Nanobody design against bacterial 7,8-dihydroneopterin aldolase

Target, 7,8-dihydroneopterin aldolase: MLVKILIENLQLFGHHGVHEHERARGQFFAVDAELEFDLPSKDELSETVDYVCVIERIRAVNESSSFSLMETFAQAIAEEILRNFSRVQRVRVRVRKLHPPLPSDITVGAIAAEVIHDRSRLY

Starting nanobody (VHH): QVQLVESGGGLVQAGGSLRLSCAASGSTSSISWMGWYRQAPGKERELVAAIESKGGPTYYADSVKGRFTISRDNAKNTVYLQMNSLKPEDTAVYYCAADSYSSYDPYWGQGTQVTVSS

In silico complex, binder last:
Amino acid sequence: MLVKILIENLQLFGHHGVHEHERARGQFFAVDAELEFDLPSKDELSETVDYVCVIERIRAVNESSSFSLMETFAQAIAEEILRNFSRVQRVRVRVRKLHPPLPSDITVGAIAAEVIHDRSRLY
Amino acid sequence: QVQLVESGGGLVQAGGSLRLSCAASGSTSSISWMGWYRQAPGKERELVAAIESKGGPTYYADSVKGRFTISRDNAKNTVYLQMNSLKPEDTAVYYCAADSYSSYDPYWGQGTQVTVSS
């Protein structure tokens, strides 16, 4: 039986974007992640995915790199999760840019990139 | 155009506190975040704290986490930096900055000196 842990609206300050000033100055992003794995056989922390540790890995990806594309940032997060949490069989990562560089007369809630990555495609 | 007016700097003894203020005026609708940079003599300017334009997420440099708190009064378009447990290493010129998603250059205040003596 497969279950999911959902991380919703993880807010980060990151240096990502296609424009050099975005990468130099930074901006706020929001990250959502869905972690799919087998239902634990025991009610123990050792049998599940520790979401605190997952959040720390997402923050590390955000802090250690500067990506041009949101999809590349999302892919890097997905790969980091699969590499470090062997129980995760499939991960969905969505990165939202809260203040996209659009004309002032255009209103959107956010612009996002989303990746879905299975463990079978990690290699 | 955005104008930033800083206040609240000064001389304080180690362990003391200061509160900086930065009032923004003009065409503020395109601002994505506001924050504080600091520059010590002979050092590069560094981002110390930032707050999203509507008072949501915050960011802090590791060197100030747990000691500094950034906040925003949306009605006044004013950002505050509460600086507690000040150390001599915090001595710098502090610059208010506003980042705009529609502008290539950030807006800067003129800077306010913070001096922490032992």

The site on the target comprised the strand residues Gln11, Phe13, Gln27 and Phe28, a stretch of helix and loop from His19 to Gly26, and a loop carrying Leu98, His99, Pro101 and Leu102, with Arg59 on a nearby helix. Residues are numbered sequentially along each chain, not by an antibody scheme. Every structure and effect described here was computed, and nothing rests on binding measurements.

In the starting nanobody, Trp33 of CDR1, the framework residue Leu47, and Ala50, Glu52, Pro57 and Tyr59 of CDR2 gathered around the target's Phe13 and Phe28. CDR3 reached the target's His21, Arg25, His99 and Pro101. Each mutant was made from the template, meaning the best design up to that point.

The replacement S32E changed a CDR1 serine that rested against the target's His99. The mutant ranked far lower than the template, and no reliable pose was obtained for it. Glutamate may have been too long or too charged for this position, but there were no contacts to confirm either idea.

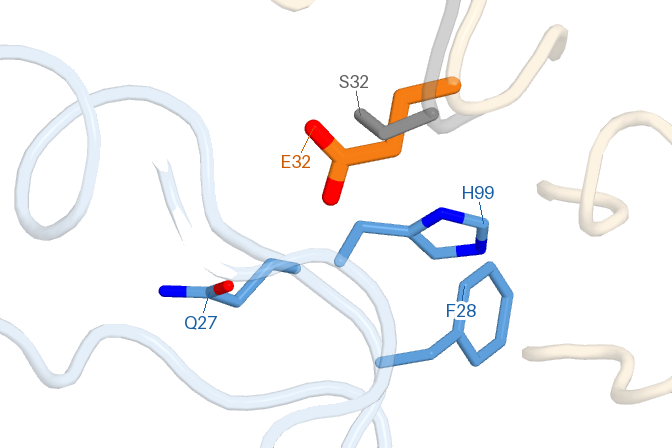
S32E near the target's Gln27, Phe28 and His99, with the old side chain in gray, the new one in orange and target residues in blue. Throughout, dashed lines are the polar contacts of just the one model drawn; a bond that most other predictions lack is treated as absent in the text.

P106Q replaced a CDR3 proline that lay against the target's Arg25. Predicted affinity rose, and this mutant became the template. Gln106 still touched Arg25, and the binder's Ser102 now met the target's Ser104. The binder's Asp99 no longer packed against Arg25, and its Tyr101 left the target's Pro101. Removing the rigid proline probably let CDR3 settle differently.

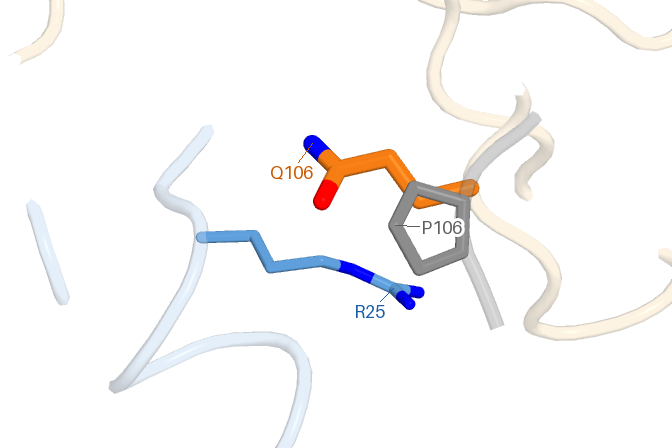
P106Q beside the target's Arg25.

S53A/Y59D altered two CDR2 residues. Ser53 only grazed the target's His99, whereas Tyr59 lay across its Phe13 and Phe28. The mutant scored far below the template and could not be placed on the target with confidence. Trading an aromatic ring for a short, charged group beside two phenylalanines was the likelier cause, although neither replacement was tried alone.

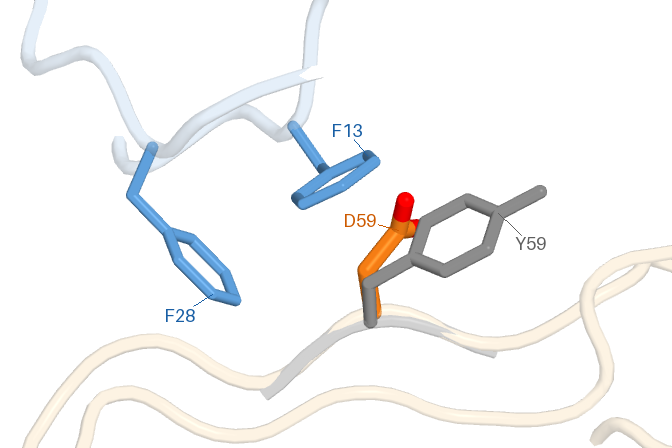
Y59D laid onto the template's pose, with the target's Phe13 and Phe28.

In P57L/Q106A, the CDR2 proline had touched the target's Gln11 and Phe28, and the CDR3 glutamine its Arg25. This mutant was predicted to bind worse. Leu57 kept the proline's partners, while Ala106 hardly reached Arg25. The binder's Trp33 lost its hydrogen bond to the backbone of the target's Gly26. That loss may have outweighed a new hydrogen bond from the binder's Tyr37 to the Arg25 backbone and a new salt bridge from its Asp62 to the target's Arg59.

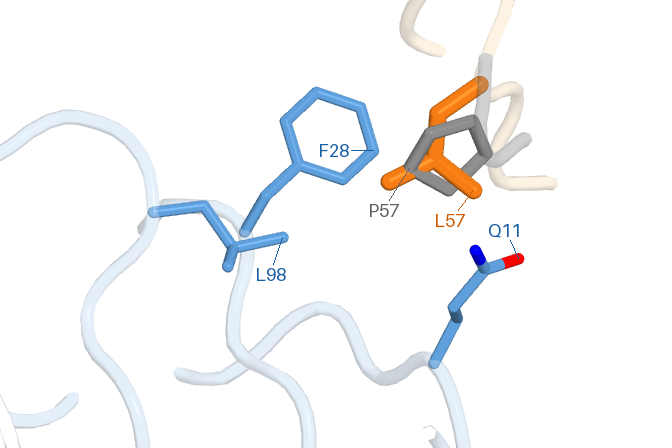
P57L, from P57L/Q106A, with the target's Gln11, Phe28 and Leu98.

Glu52 in CDR2, changed by E52N, sat against the target's Phe28 and His99 and formed a hydrogen bond with the histidine. Predicted affinity fell. Asn52 stayed on Phe28 but lost His99 altogether. Asparagine is both shorter than glutamate and uncharged, so this mutant alone could not show which difference mattered.

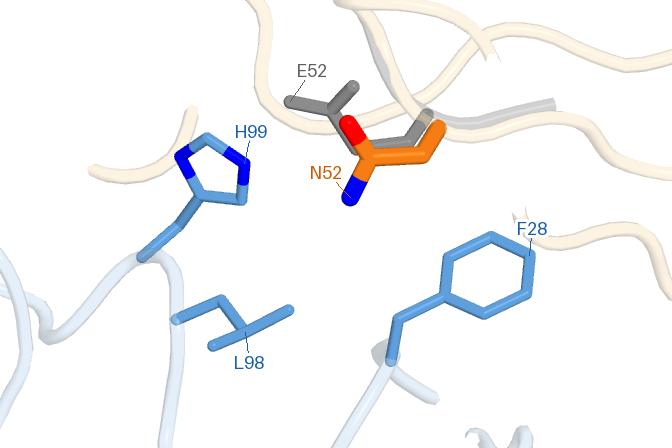
E52N among the target's Phe28, Leu98 and His99.

P57L was then made on its own, again replacing the proline that met the target's Gln11 and Phe28. It ranked far lower than the template, a larger drop than when it was paired with Q106A. Leucine touched the same two residues, so the contacts did not explain the result. Proline's compact ring and restricted backbone may have held this part of CDR2 in a shape that suited the site.

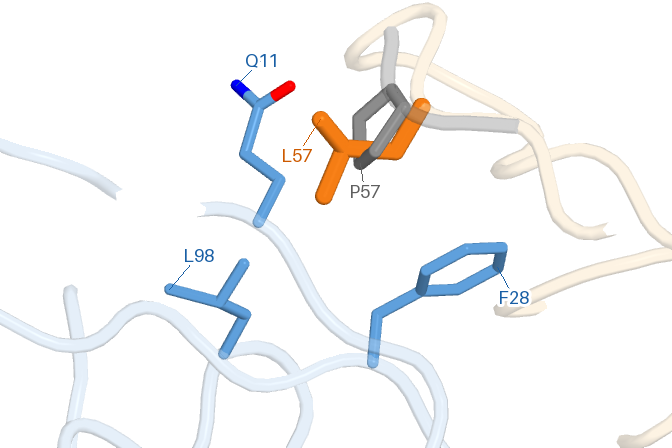
P57L as a single replacement, next to the target's Gln11, Phe28 and Leu98.

P57S/S102G changed the same proline on the target's Gln11 and Phe28, together with the CDR3 serine that touched the target's Ser104. The pair was predicted to diminish binding. Ser57 kept both partners and added a hydrogen bond to Gln11, and the binder's Tyr101 gained one to the target's His99. Gly102 lost Ser104 and only brushed the target's Pro101. Both replacements make a backbone more flexible, which may have cost more than the new bonds returned.

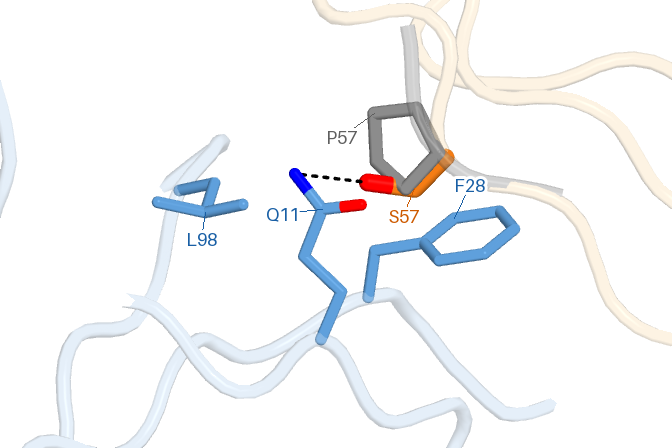
P57S with the target's Gln11, Phe28 and Leu98.

E52Q put an amide of the same length in place of the glutamate that touched the target's Phe28 and bonded to its His99. The mutant scored below the template. Gln52 preserved all of those contacts, including the hydrogen bond. Taken with E52N, this suggested that the negative charge itself mattered, perhaps because a carboxylate is a stronger partner for histidine than an amide is.

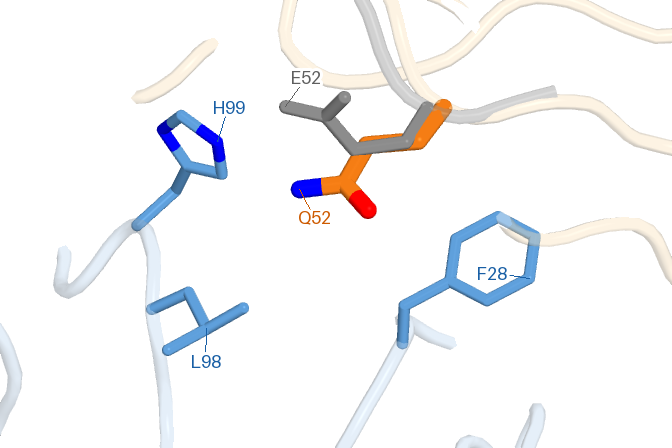
E52Q beside the target's Phe28, Leu98 and His99.

Y101L/Y104Q replaced two CDR3 tyrosines. Tyr101 touched the target's His99, while Tyr104 lay against its His21 and Pro101 and made a backbone hydrogen bond to its Arg25. The mutant ranked higher and became the template, now carrying Y101L/Y104Q/P106Q.

Leu101 fitted against the target's Gln27, His99 and Pro101, and its backbone bonded to His21. Gln104 kept the His21 contact and the backbone bond to Arg25, although the binder's Ser102 left the target's Ser104. The branched leucine seemed to fit this surface more closely than a flat ring, but the pair did not separate the two effects.

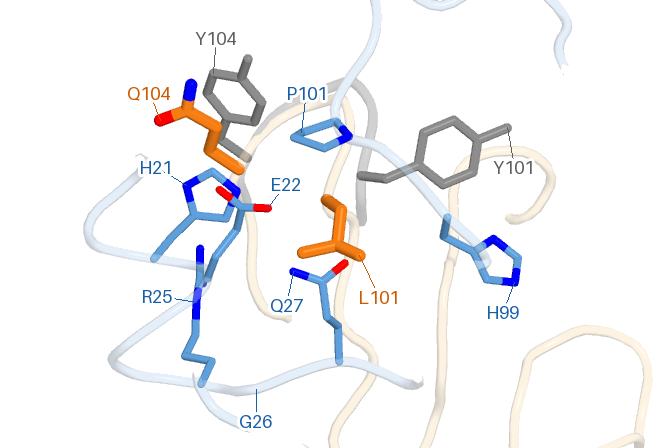
Y101L/Y104Q with the target's His21, Arg25, Gln27, His99 and Pro101.

E52D shortened the acidic side chain that met the target's Phe28 and His99. Predicted affinity was about unchanged, and the template kept Glu52. Asp52 held both contacts and the hydrogen bond to His99, and the binder's Ser32 added a backbone bond to the same histidine. Both acids had now done about equally well where both amides had fallen short, pointing to charge more than length.

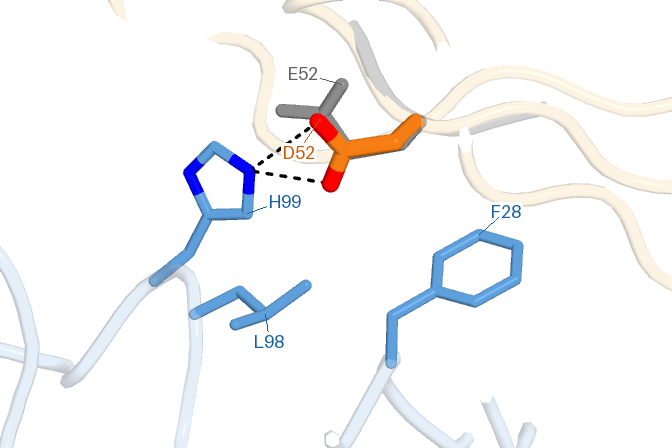
E52D next to the target's Phe28, Leu98 and His99.

S32T/Q106H enlarged the serine on the target's His99 and exchanged the glutamine on its Arg25. The mutant was predicted to bind worse. Each new residue kept its predecessor's partner, but the binder's Leu101 came away from the target's Pro101, and its Asp62 sat near the like-charged Glu63 of the target. Extra bulk at either position may have nudged the nanobody out of its closer fit.

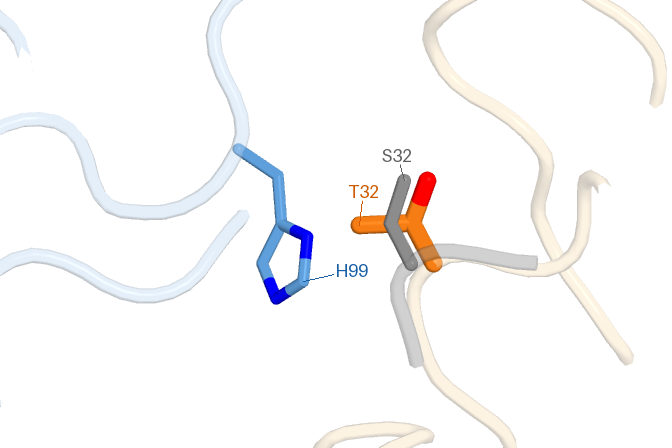
S32T against the target's His99.

S32D/A50I changed the serine on the target's His99 and a CDR2 alanine on its Phe28. Predicted affinity fell steeply. Asp32 formed a hydrogen bond with His99, and Ile50 reached Phe13 as well as Phe28. However, the binder's Trp33 lost its bond to the target's Gly26, and its Leu101 lost the target's His99 and Pro101. One or both larger side chains probably made local contacts at the expense of the surrounding interface.

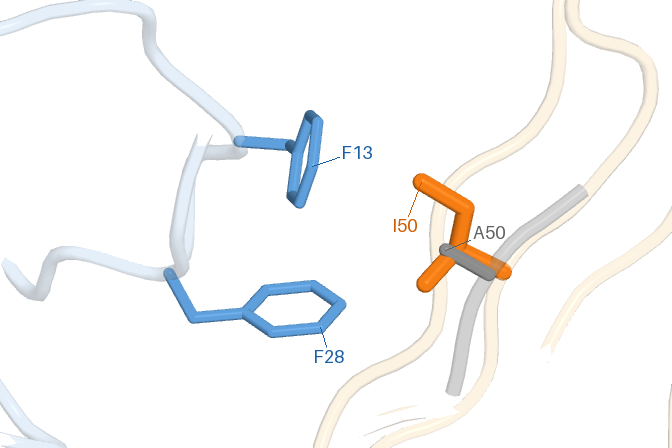
A50I with the target's Phe13 and Phe28.

W33R replaced the CDR1 tryptophan, which touched the target's Phe13, Arg25, Gly26 and Phe28 and bonded to the Gly26 backbone. The mutant scored far below the template and gave no dependable model of the complex. Arginine presumably could not supply the broad indole surface for the phenylalanines, and it would have brought a positive charge close to Arg25.

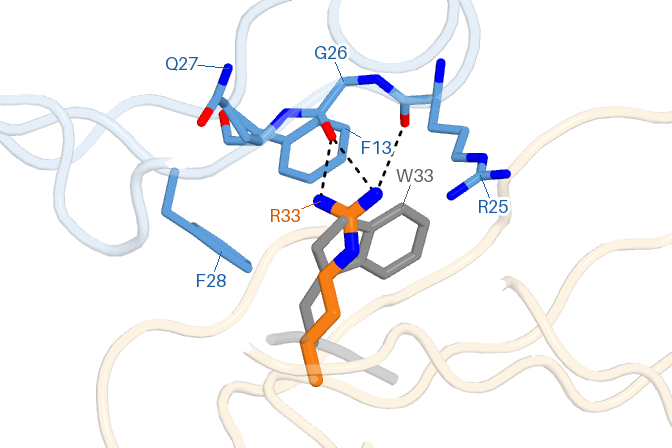
W33R among the target's Phe13, Arg25, Gly26, Gln27 and Phe28.

E52D/Q106T changed the glutamate on the target's Phe28 and His99 along with the glutamine on its Arg25. Together they were predicted to boost binding, and both passed into the template. Asp52 kept the glutamate's contacts, and His99 gained a backbone bond from the binder's Ser32 and a contact from its Lys54. Thr106 only skimmed the target's His21 and Arg25.

The binder's Asp99 traded its salt bridge with Arg25 for a hydrogen bond to His21, its Gln104 lost the backbone bond to Arg25, and its Leu101 left the target's Pro101. Since E52D alone had made little difference, the gain probably came from Thr106 or from the combination, perhaps by letting CDR3 shift toward His21.

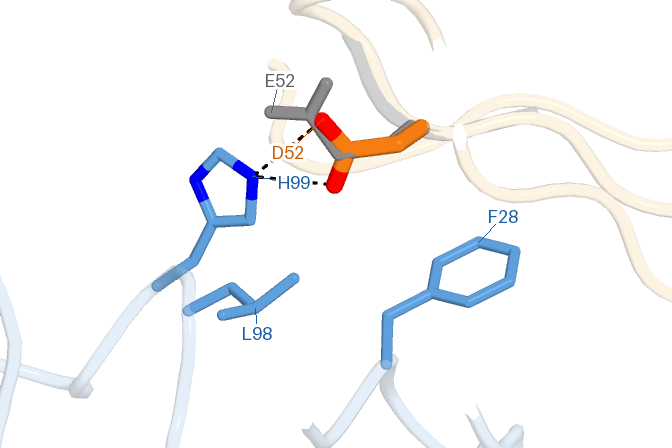
E52D, from E52D/Q106T, with the target's Phe28, Leu98 and His99.

L101Y restored tyrosine where leucine touched the target's Gln27 and His99. The mutant ranked lower. Tyr101 kept only His99, and the binder's Trp33 no longer packed against the target's Gly26. This single reversal showed that leucine was favored in this template, probably because it also fitted against Gln27.

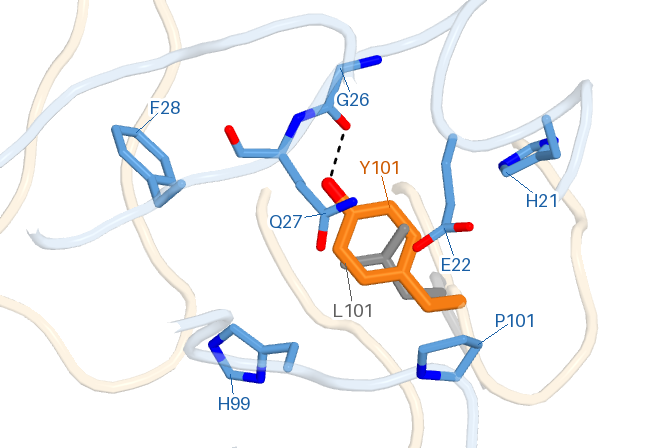
L101Y near the target's His21, Gly26, Gln27, His99 and Pro101.

The best design overall carried E52D/Y101L/Y104Q/P106T. It ranked far higher than the starting nanobody, and its interface was predicted with confidence.

Final nanobody: QVQLVESGGGLVQAGGSLRLSCAASGSTSSISWMGWYRQAPGKERELVAAIDSKGGPTYYADSVKGRFTISRDNAKNTVYLQMNSLKPEDTAVYYCAADSLSSQDTYWGQGTQVTVSS

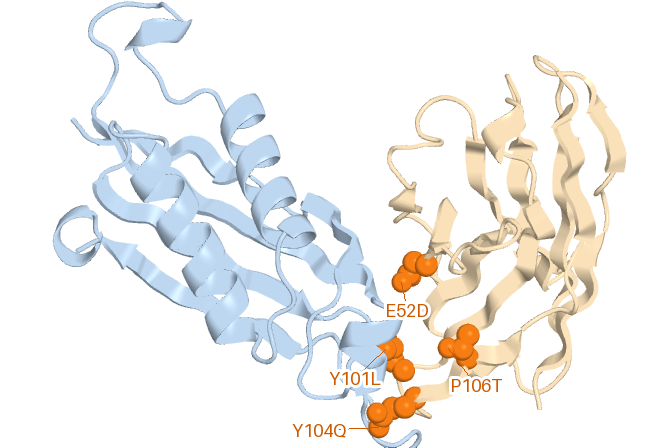
The whole final complex, with the target in pale blue, the nanobody in pale orange and the side chains that differ from the start as orange spheres.

The predictions favored a binder that covered the target's Phe13 and Phe28 with aromatic and compact nonpolar side chains: Trp33 and Tyr59, supported by Leu47, Ala50 and Pro57, with Trp33 also bonding to the target's Gly26 backbone. Around the target's His99, they favored a small serine at binder position 32, an acid at 52 and a leucine at 101 that also reached the target's Gln27. In the best design, Asp99 and Gln104 of CDR3 engaged the target's His21, the framework residue Trp108 lay against its Arg25, and position 106 held a threonine that needed little direct contact.

The predictions went against arginine at binder position 33, neutral amides at 52, leucine at 57 and tyrosine at 101. Every mutant with a larger residue at 32 also ranked lower, as did those with isoleucine at 50, serine at 57 or aspartate at 59, though these three were tried only in pairs. On this target, keeping the close fit around Phe28 and His99 appeared to matter more to predicted binding than adding hydrogen bonds.